# Fitting a minibinder to a 2-hydroxyacid dehydrogenase domain

The surface covered by this binder has two aromatic side chains, a tryptophan on a helix and a phenylalanine in a loop, set among lysines, arginines and acidic residues. It belongs to a D-isomer specific 2-hydroxyacid dehydrogenase catalytic domain-containing protein from Gammaproteobacteria. All structures and binding outcomes here are computed, not measured.

Target sequence: MNIVMLDSDQLAGEPDFPEVDLPKFGWLQYTHTPSEETSERCWRGDVIVSVSTPVDKETIDKAFKLKMIIAAGEKFDHIDIETAQARGIKICNVPGLDPANSAESQQICDSVIETINALVKGQEHNRVA

Starting binder, 63 residues: SLEERAAELEAVLSSNPDFADLYEEFRNVIAKGGPPEEFSIFLTDVEKYVEKEMARLEAARNQ

Co-folded model of the target and the binder:
């Protein structure tokens, strides 16, 4: 399973993502992703994590095995919901937490990992679409 | 041709253990099938990745 975090610099206070509950997984973490690099960074991803970096039609179309897109916070309007839904890709967020709030950013990271662990177990956590 | 490109990629992917995971992904895409235009895009992305990775591995070996 490959997870791509596009924009960890948008999480205030330098939080850390816990390990995914799998014996083998890939974690690609970028502090910042320019719009022209997003699709190339994501094309082999099973899961995309984004605070605010757009996950557009091109990115979703090229991501041939994508299963889930996680907004790292409450807002998910940067995700092309229609394109993802047409592919059966799940969309999740982190309700009620603000990535720009340094008191909340670690809780966001913890919640993102809970959502990924739920996917692995065939369960749903924080699904919005 | 798309068939020739796929055959060349399969040979490279199946013979190099660094590509074992990508080879599995490649076989799954081949088995699923789909429109030729989507398949061509996928093959292009695989070709670009293999080229970059082979260059990286060669550079690391010569360090």

Helix 2 of the binder presents L22, E25 and V29 to the target's loop residues R44, F64 and K65. Helix 3 presents F42, D45, V46, K48, Y49 and K52 to a patch spanning the target's E40, W43, R44, K62 and F64. Each round makes one substitution in the template, meaning the best design so far, and is judged against it.

## Helix 3 beside target W43 and E40

Round 1. What happens when V46->A shortens a side chain on helix 3?

Prediction: The variant is inferior by the score, and the template stays. Binder V46 rests against target W43, while the alanine variant cannot be placed on the target with confidence. Removing two methyl groups may leave the tryptophan less well covered in this particular template.

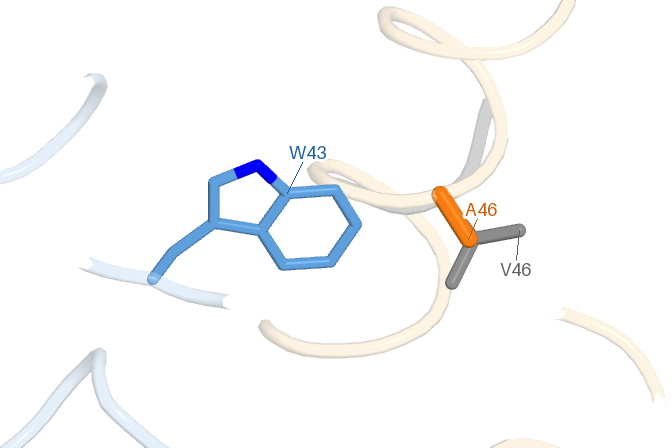
V46->A near target W43, with the variant laid onto the template's pose, the old side chain in gray, the new one in orange and target residues in blue. Throughout, dashed lines are the polar contacts of just the one model drawn; the text counts only contacts that most of the models share.

Round 2. How does K52->N, also on helix 3, fare?

Prediction: The calculation strongly disfavors it. Binder K52 forms a salt bridge with target E40. Asparagine is neutral and shorter, so it probably cannot replace that pairing, although there is no reliable model of the variant complex to inspect. Lysine stays.

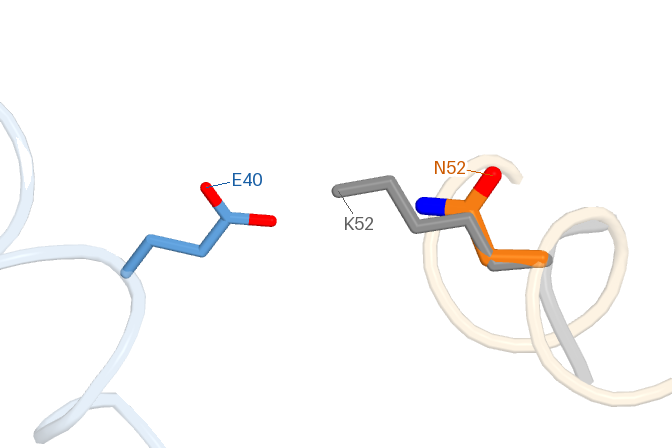
K52->N and target E40, with the variant laid onto the template's pose.

## Helix 2 and the target's basic loops

Round 3. What does E25->H do on helix 2?

Prediction: By the score it is far inferior, and it is dropped. Binder E25 makes salt bridges to target R44 and K65 and lies against F64 and K65. The variant's placement is uncertain. Histidine carries no negative charge, which plausibly leaves both basic residues without their partner.

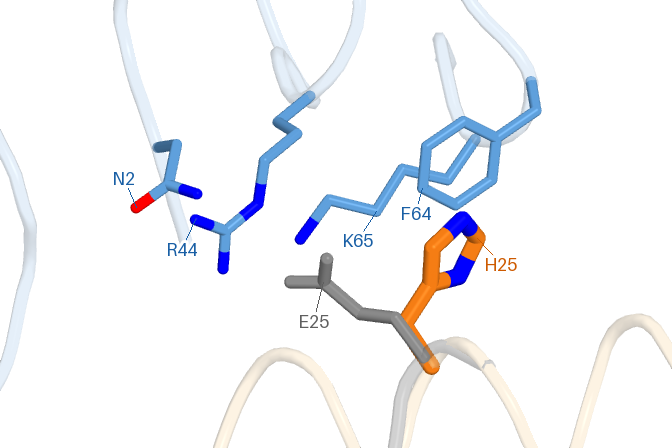
E25->H overlaid on the template's pose, with target N2, R44, F64 and K65.

Round 4. And E25->Q, which exchanges the acid for an amide?

Prediction: Glutamine is disfavored by the calculation, though less than histidine. Again no dependable binding arrangement emerges. Because glutamine keeps nearly the shape of glutamate, the comparison suggests that the charge facing target R44 and K65 matters in itself. The template keeps E25.

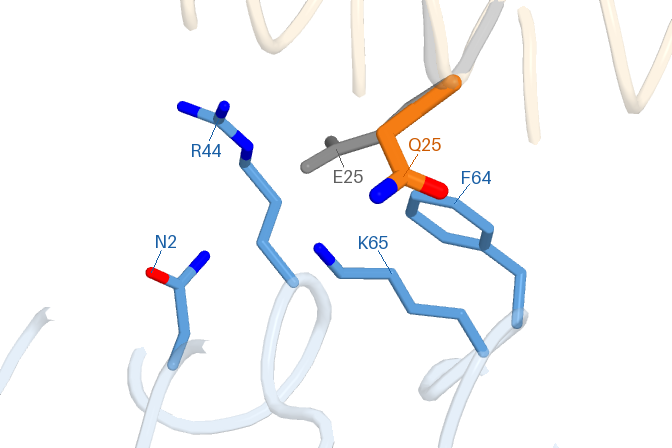
E25->Q overlaid on the template's pose, with target N2, R44, F64 and K65.

## The edge near target R87

Round 5. What follows when E38->R reverses a charge on helix 3?

Prediction: The variant is superior by the score and becomes the template. Binder E38 has no consistent partner on the target, whereas R38 lies against target R87. This brings two positive charges close, which would ordinarily be costly. Arginines can stack their flat guanidinium groups, however, and the added packing may outweigh the repulsion.

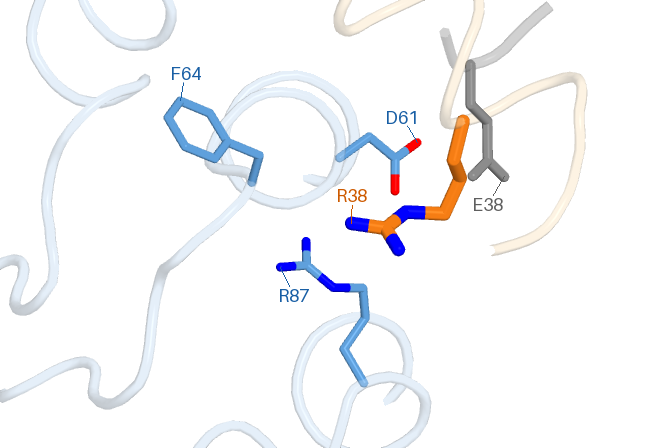
E38->R with target D61, F64 and R87.

## Around target W43, R44 and F64

Round 6. With R38 carried forward, how does L22->W on helix 2 compare?

Prediction: It is heavily disfavored by the calculation and set aside. Binder L22 leans on target R44, whose long side chain offers hydrocarbon surface as well as charge. The variant has no trustworthy pose, so it is only an inference that the indole ring is too bulky here.

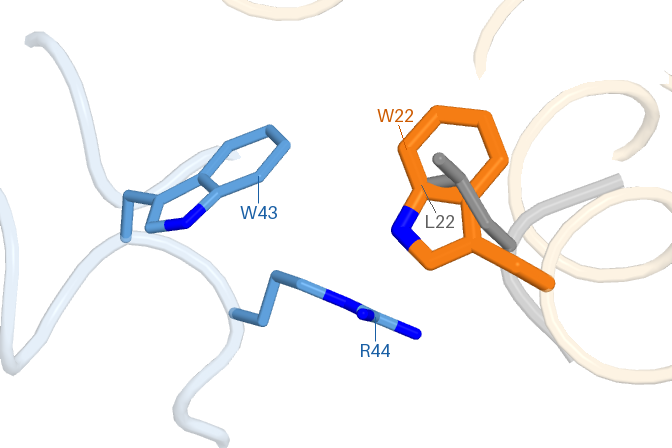
L22->W placed on the template's pose, beside target W43 and R44.

Round 7. What is the effect of F42->V on helix 3?

Prediction: Valine is far inferior by the score, so phenylalanine remains. Binder F42 meets target F64 in an aromatic pairing. With valine the modelled complex becomes uncertain, perhaps because a short branched side chain cannot span the distance to the target's ring.

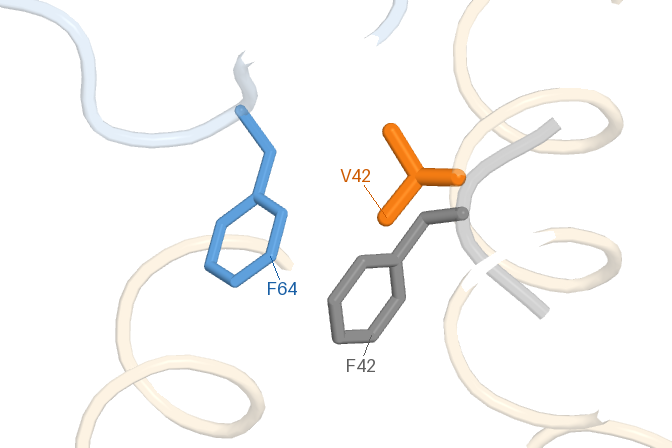
F42->V with target F64.

Round 8. How does the design respond to an acid on helix 2, L22->E?

Prediction: The calculation disfavors it by a wide margin, and L22 stays. Since leucine touches target R44, a glutamate might be expected to form a salt bridge there, but no convincing complex results. The position appears to call for nonpolar packing more than an opposite charge.

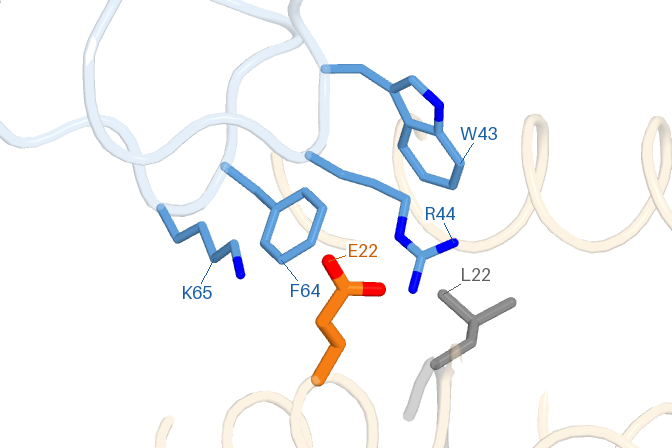
L22->E placed on the template's pose, with target W43, R44, F64 and K65.

Round 9. What about an acid on helix 3, Y49->E?

Prediction: This variant is greatly inferior by the score and is not kept. Binder Y49 sits against target W43, and without it the binder's position is unresolved. Glutamate lacks the broad ring that suits a tryptophan neighbor, so lost packing is a likely cause.

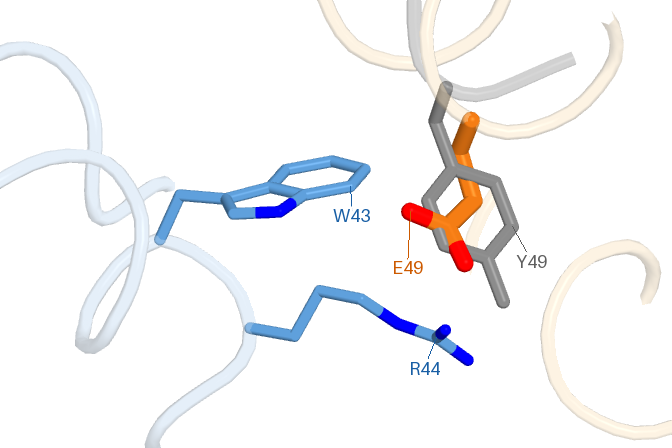
Y49->E with target W43 and R44.

## The charged rim

Round 10. Where does I41->Y, on helix 3, rank?

Prediction: It is sharply disfavored by the calculation, leaving the template unchanged. Binder I41 only grazes target K62, and the tyrosine variant has no well-defined placement. So faint an original contact does not explain so large an effect.

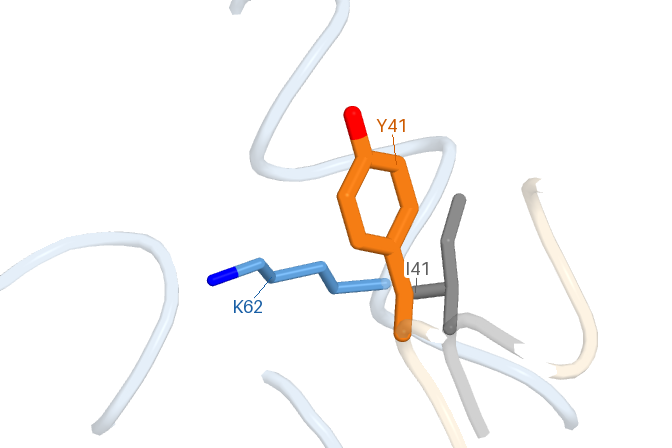
I41->Y with target K62.

Round 11. What does K52->H change on helix 3?

Prediction: Histidine is inferior by the score, and lysine is retained. The salt bridge from binder K52 to target E40 disappears, and H52 finds no lasting contact in its place. Like asparagine, histidine is shorter than lysine and is mostly uncharged, so both results point to a need for reach, positive charge or both.

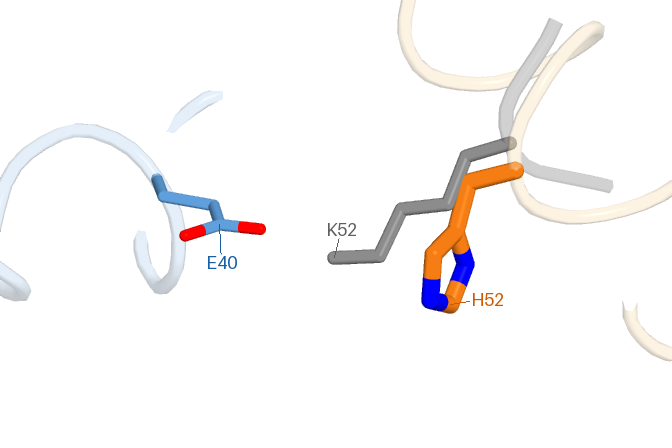
K52->H with target E40.

Round 12. How does a nonpolar residue, E25->L, fare on helix 2?

Prediction: The calculation strongly disfavors it, and E25 stays. Leucine could in principle imitate the glutamate's packing against target F64 and K65, but not its salt bridges to R44 and K65. The variant settles into no reliable pose, suggesting that nonpolar surface is not enough here.

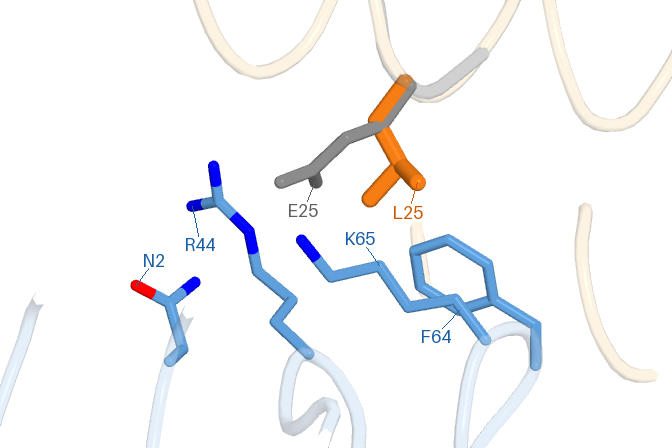
E25->L superimposed on the template's pose, with target N2, R44, F64 and K65.

Round 13. What does E25->H do now that the template carries R38?

Prediction: Once more it is far inferior by the score and is discarded. The acid that pairs with target R44 and K65 is gone, and the complex is again uncertain. Binder R38 apparently cannot make up for that loss.

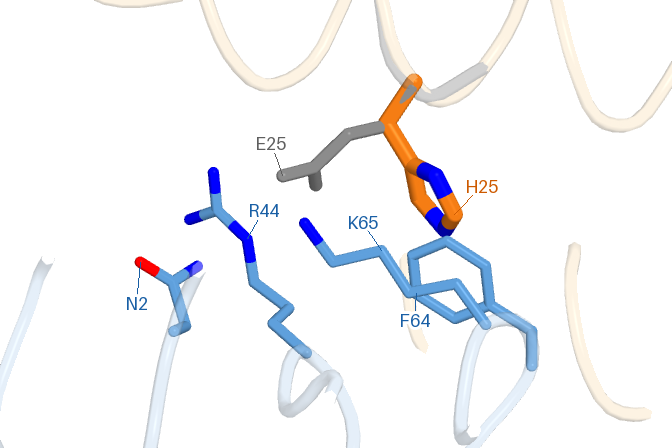
E25->H superimposed on the template's pose, with target N2, R44, F64 and K65.

## Helix 3 between target W43 and K62

Round 14. What comes of D45->M on helix 3?

Prediction: Methionine is favored by the calculation and joins R38 in the template. Binder D45 touches target W43 and forms a salt bridge with K62. M45 gives up that bridge and packs against both residues, while binder I41 gains a contact with target D61. A flexible nonpolar chain may suit the tryptophan ring and the lysine's hydrocarbon stem better than a carboxylate does.

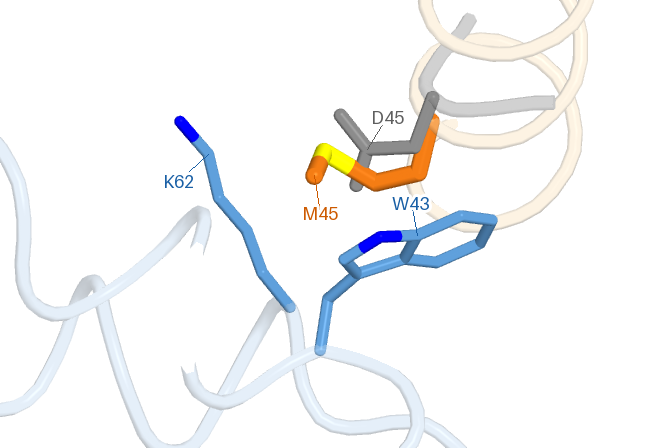
D45->M with target W43 and K62.

Round 15. And a larger residue at the same position, M45->W?

Prediction: Tryptophan is far inferior by the score, so M45 stays. Methionine's fit against target W43 and K62 gives way to a complex that cannot be modelled with confidence. Together with the aspartate result, this suggests a site that suits nonpolar surface but has little room for a rigid double ring.

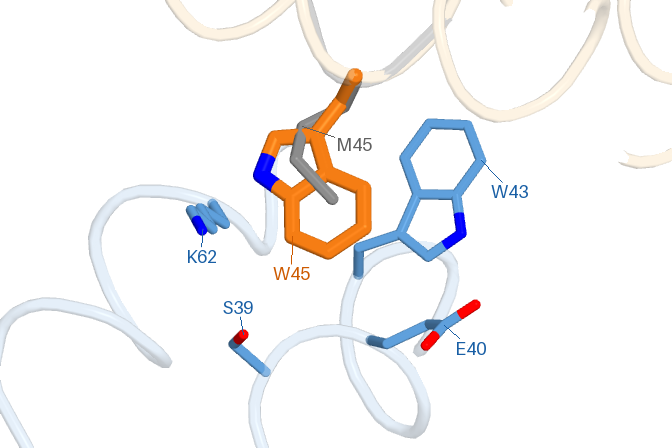
M45->W with target S39, E40, W43 and K62.

Round 16. How does I41->Y compare with M45 in place one helical turn away?

Prediction: It is disfavored by the calculation, by a smaller margin than in round 10, and is not adopted. Binder I41 now touches target D61 and K62, whereas Y41 touches only K62. Elsewhere, binder E25 gains packing with target K65, binder F42 with target W43, and binder M45 with target E40. In exchange, binder R38 loses its packing with target R87, binder M45 leaves target K62, and the salt bridge from binder K52 to target E40 breaks. The ring seems to shift the interface at a net cost.

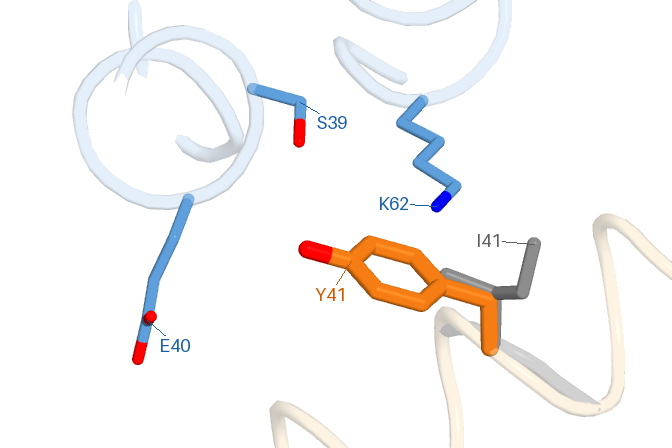
I41->Y with target S39, E40 and K62, the old binder laid onto the new pose.

## Facing target R44 and the aromatic pair

Round 17. What happens with a positive charge on helix 2, L22->R?

Prediction: By the score the variant is much inferior, and leucine is kept. Binder L22 packs against target R44, and an arginine there yields no credible pose. Repulsion may contribute, but tryptophan and glutamate also fare poorly, so the broader inference is a preference for a medium-sized nonpolar side chain.

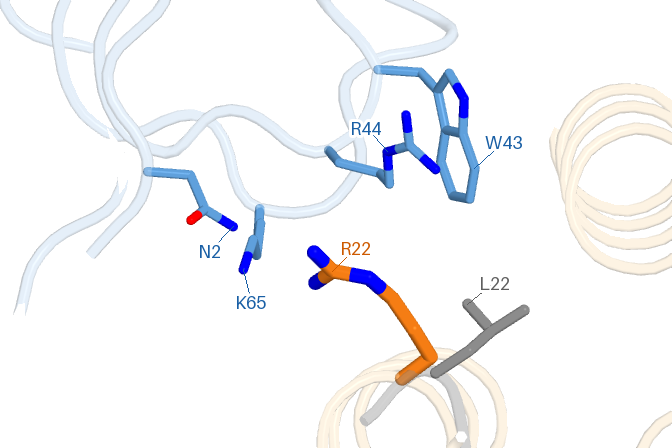
L22->R with target N2, W43, R44 and K65.

Round 18. How does V46->A fare in a template carrying R38 and M45?

Prediction: This time alanine is superior by the score, and it enters the template. Binder A46 keeps valine's contact with target W43, and binder F42 now reaches that tryptophan too. The smaller side chain may let helix 3 settle differently against the ring. The reversal from round 1 reflects R38, M45 or both; M45 is the immediate neighbor, but no variant separates their roles.

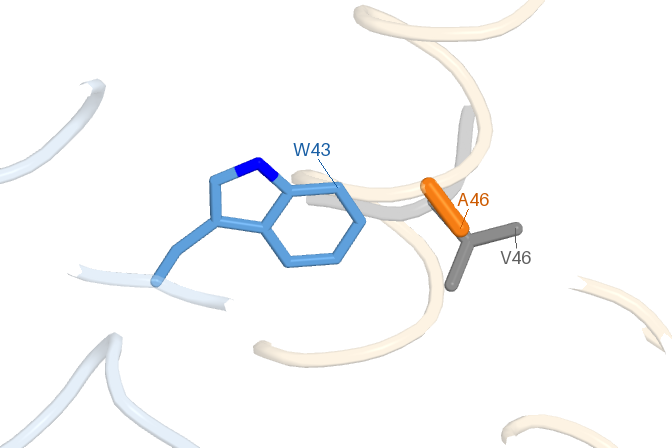
V46->A with target W43.

Round 19. What does adding a hydroxyl on helix 3, F42->Y, do?

Prediction: The calculation strongly disfavors it, and F42 remains. Binder Y42 touches target W43 and F64 just as phenylalanine does, so the contacts do not account for the result. One possibility is the cost of placing a polar group in nonpolar surroundings.

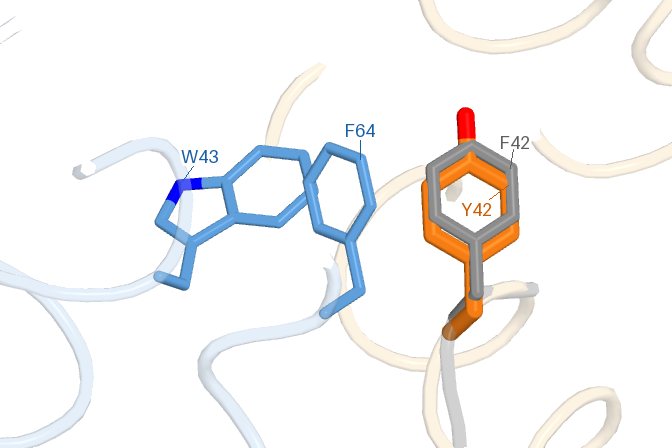
F42->Y with target W43 and F64.

## The whole interface

The best design of the series carries E38->R, D45->M and V46->A. It is far superior to the starting binder by the score, and its interface is predicted with confidence.

Final sequence: SLEERAAELEAVLSSNPDFADLYEEFRNVIAKGGPPERFSIFLTMAEKYVEKEMARLEAARNQ

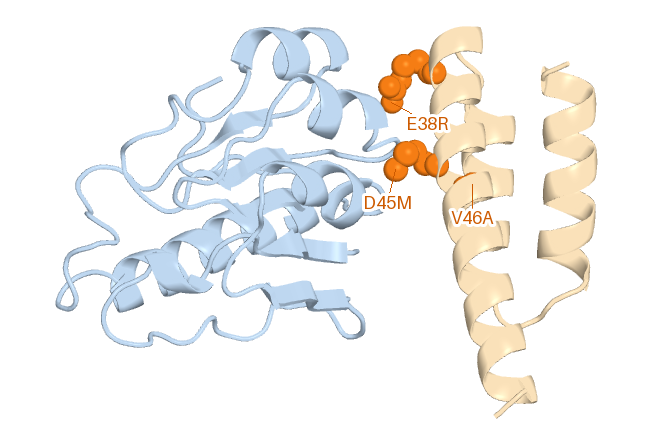
The whole final complex, with the target in pale blue, the binder in pale orange and the side chains that differ from the start as orange spheres.

The predictions favor a binder that covers target W43 and F64 with closely fitted, largely nonpolar side chains. On the binder, that means phenylalanine at 42 touching both rings, with tyrosine at 49 and flexible methionine at 45 against the tryptophan. Alanine at 46 is favored with R38 and M45 present, but not in the starting design. On helix 2, leucine at 22 suits target R44, and binder V29 touches target F64, though it is never varied.

Around this center, the predictions favor binder glutamate at 25 for target R44 and K65, and binder lysine at 52 for target E40. They also favor arginine at binder position 38, which in the final model lies against target R87 and hydrogen-bonds to the backbone of target D61.

The binder changes expected to weaken binding, and so to avoid, are removing the charge at 25 or 52, adding a charge at 22 or an acid at 49, placing large aromatic rings at 22, 41 or 45, and shrinking F42 or giving it a hydroxyl.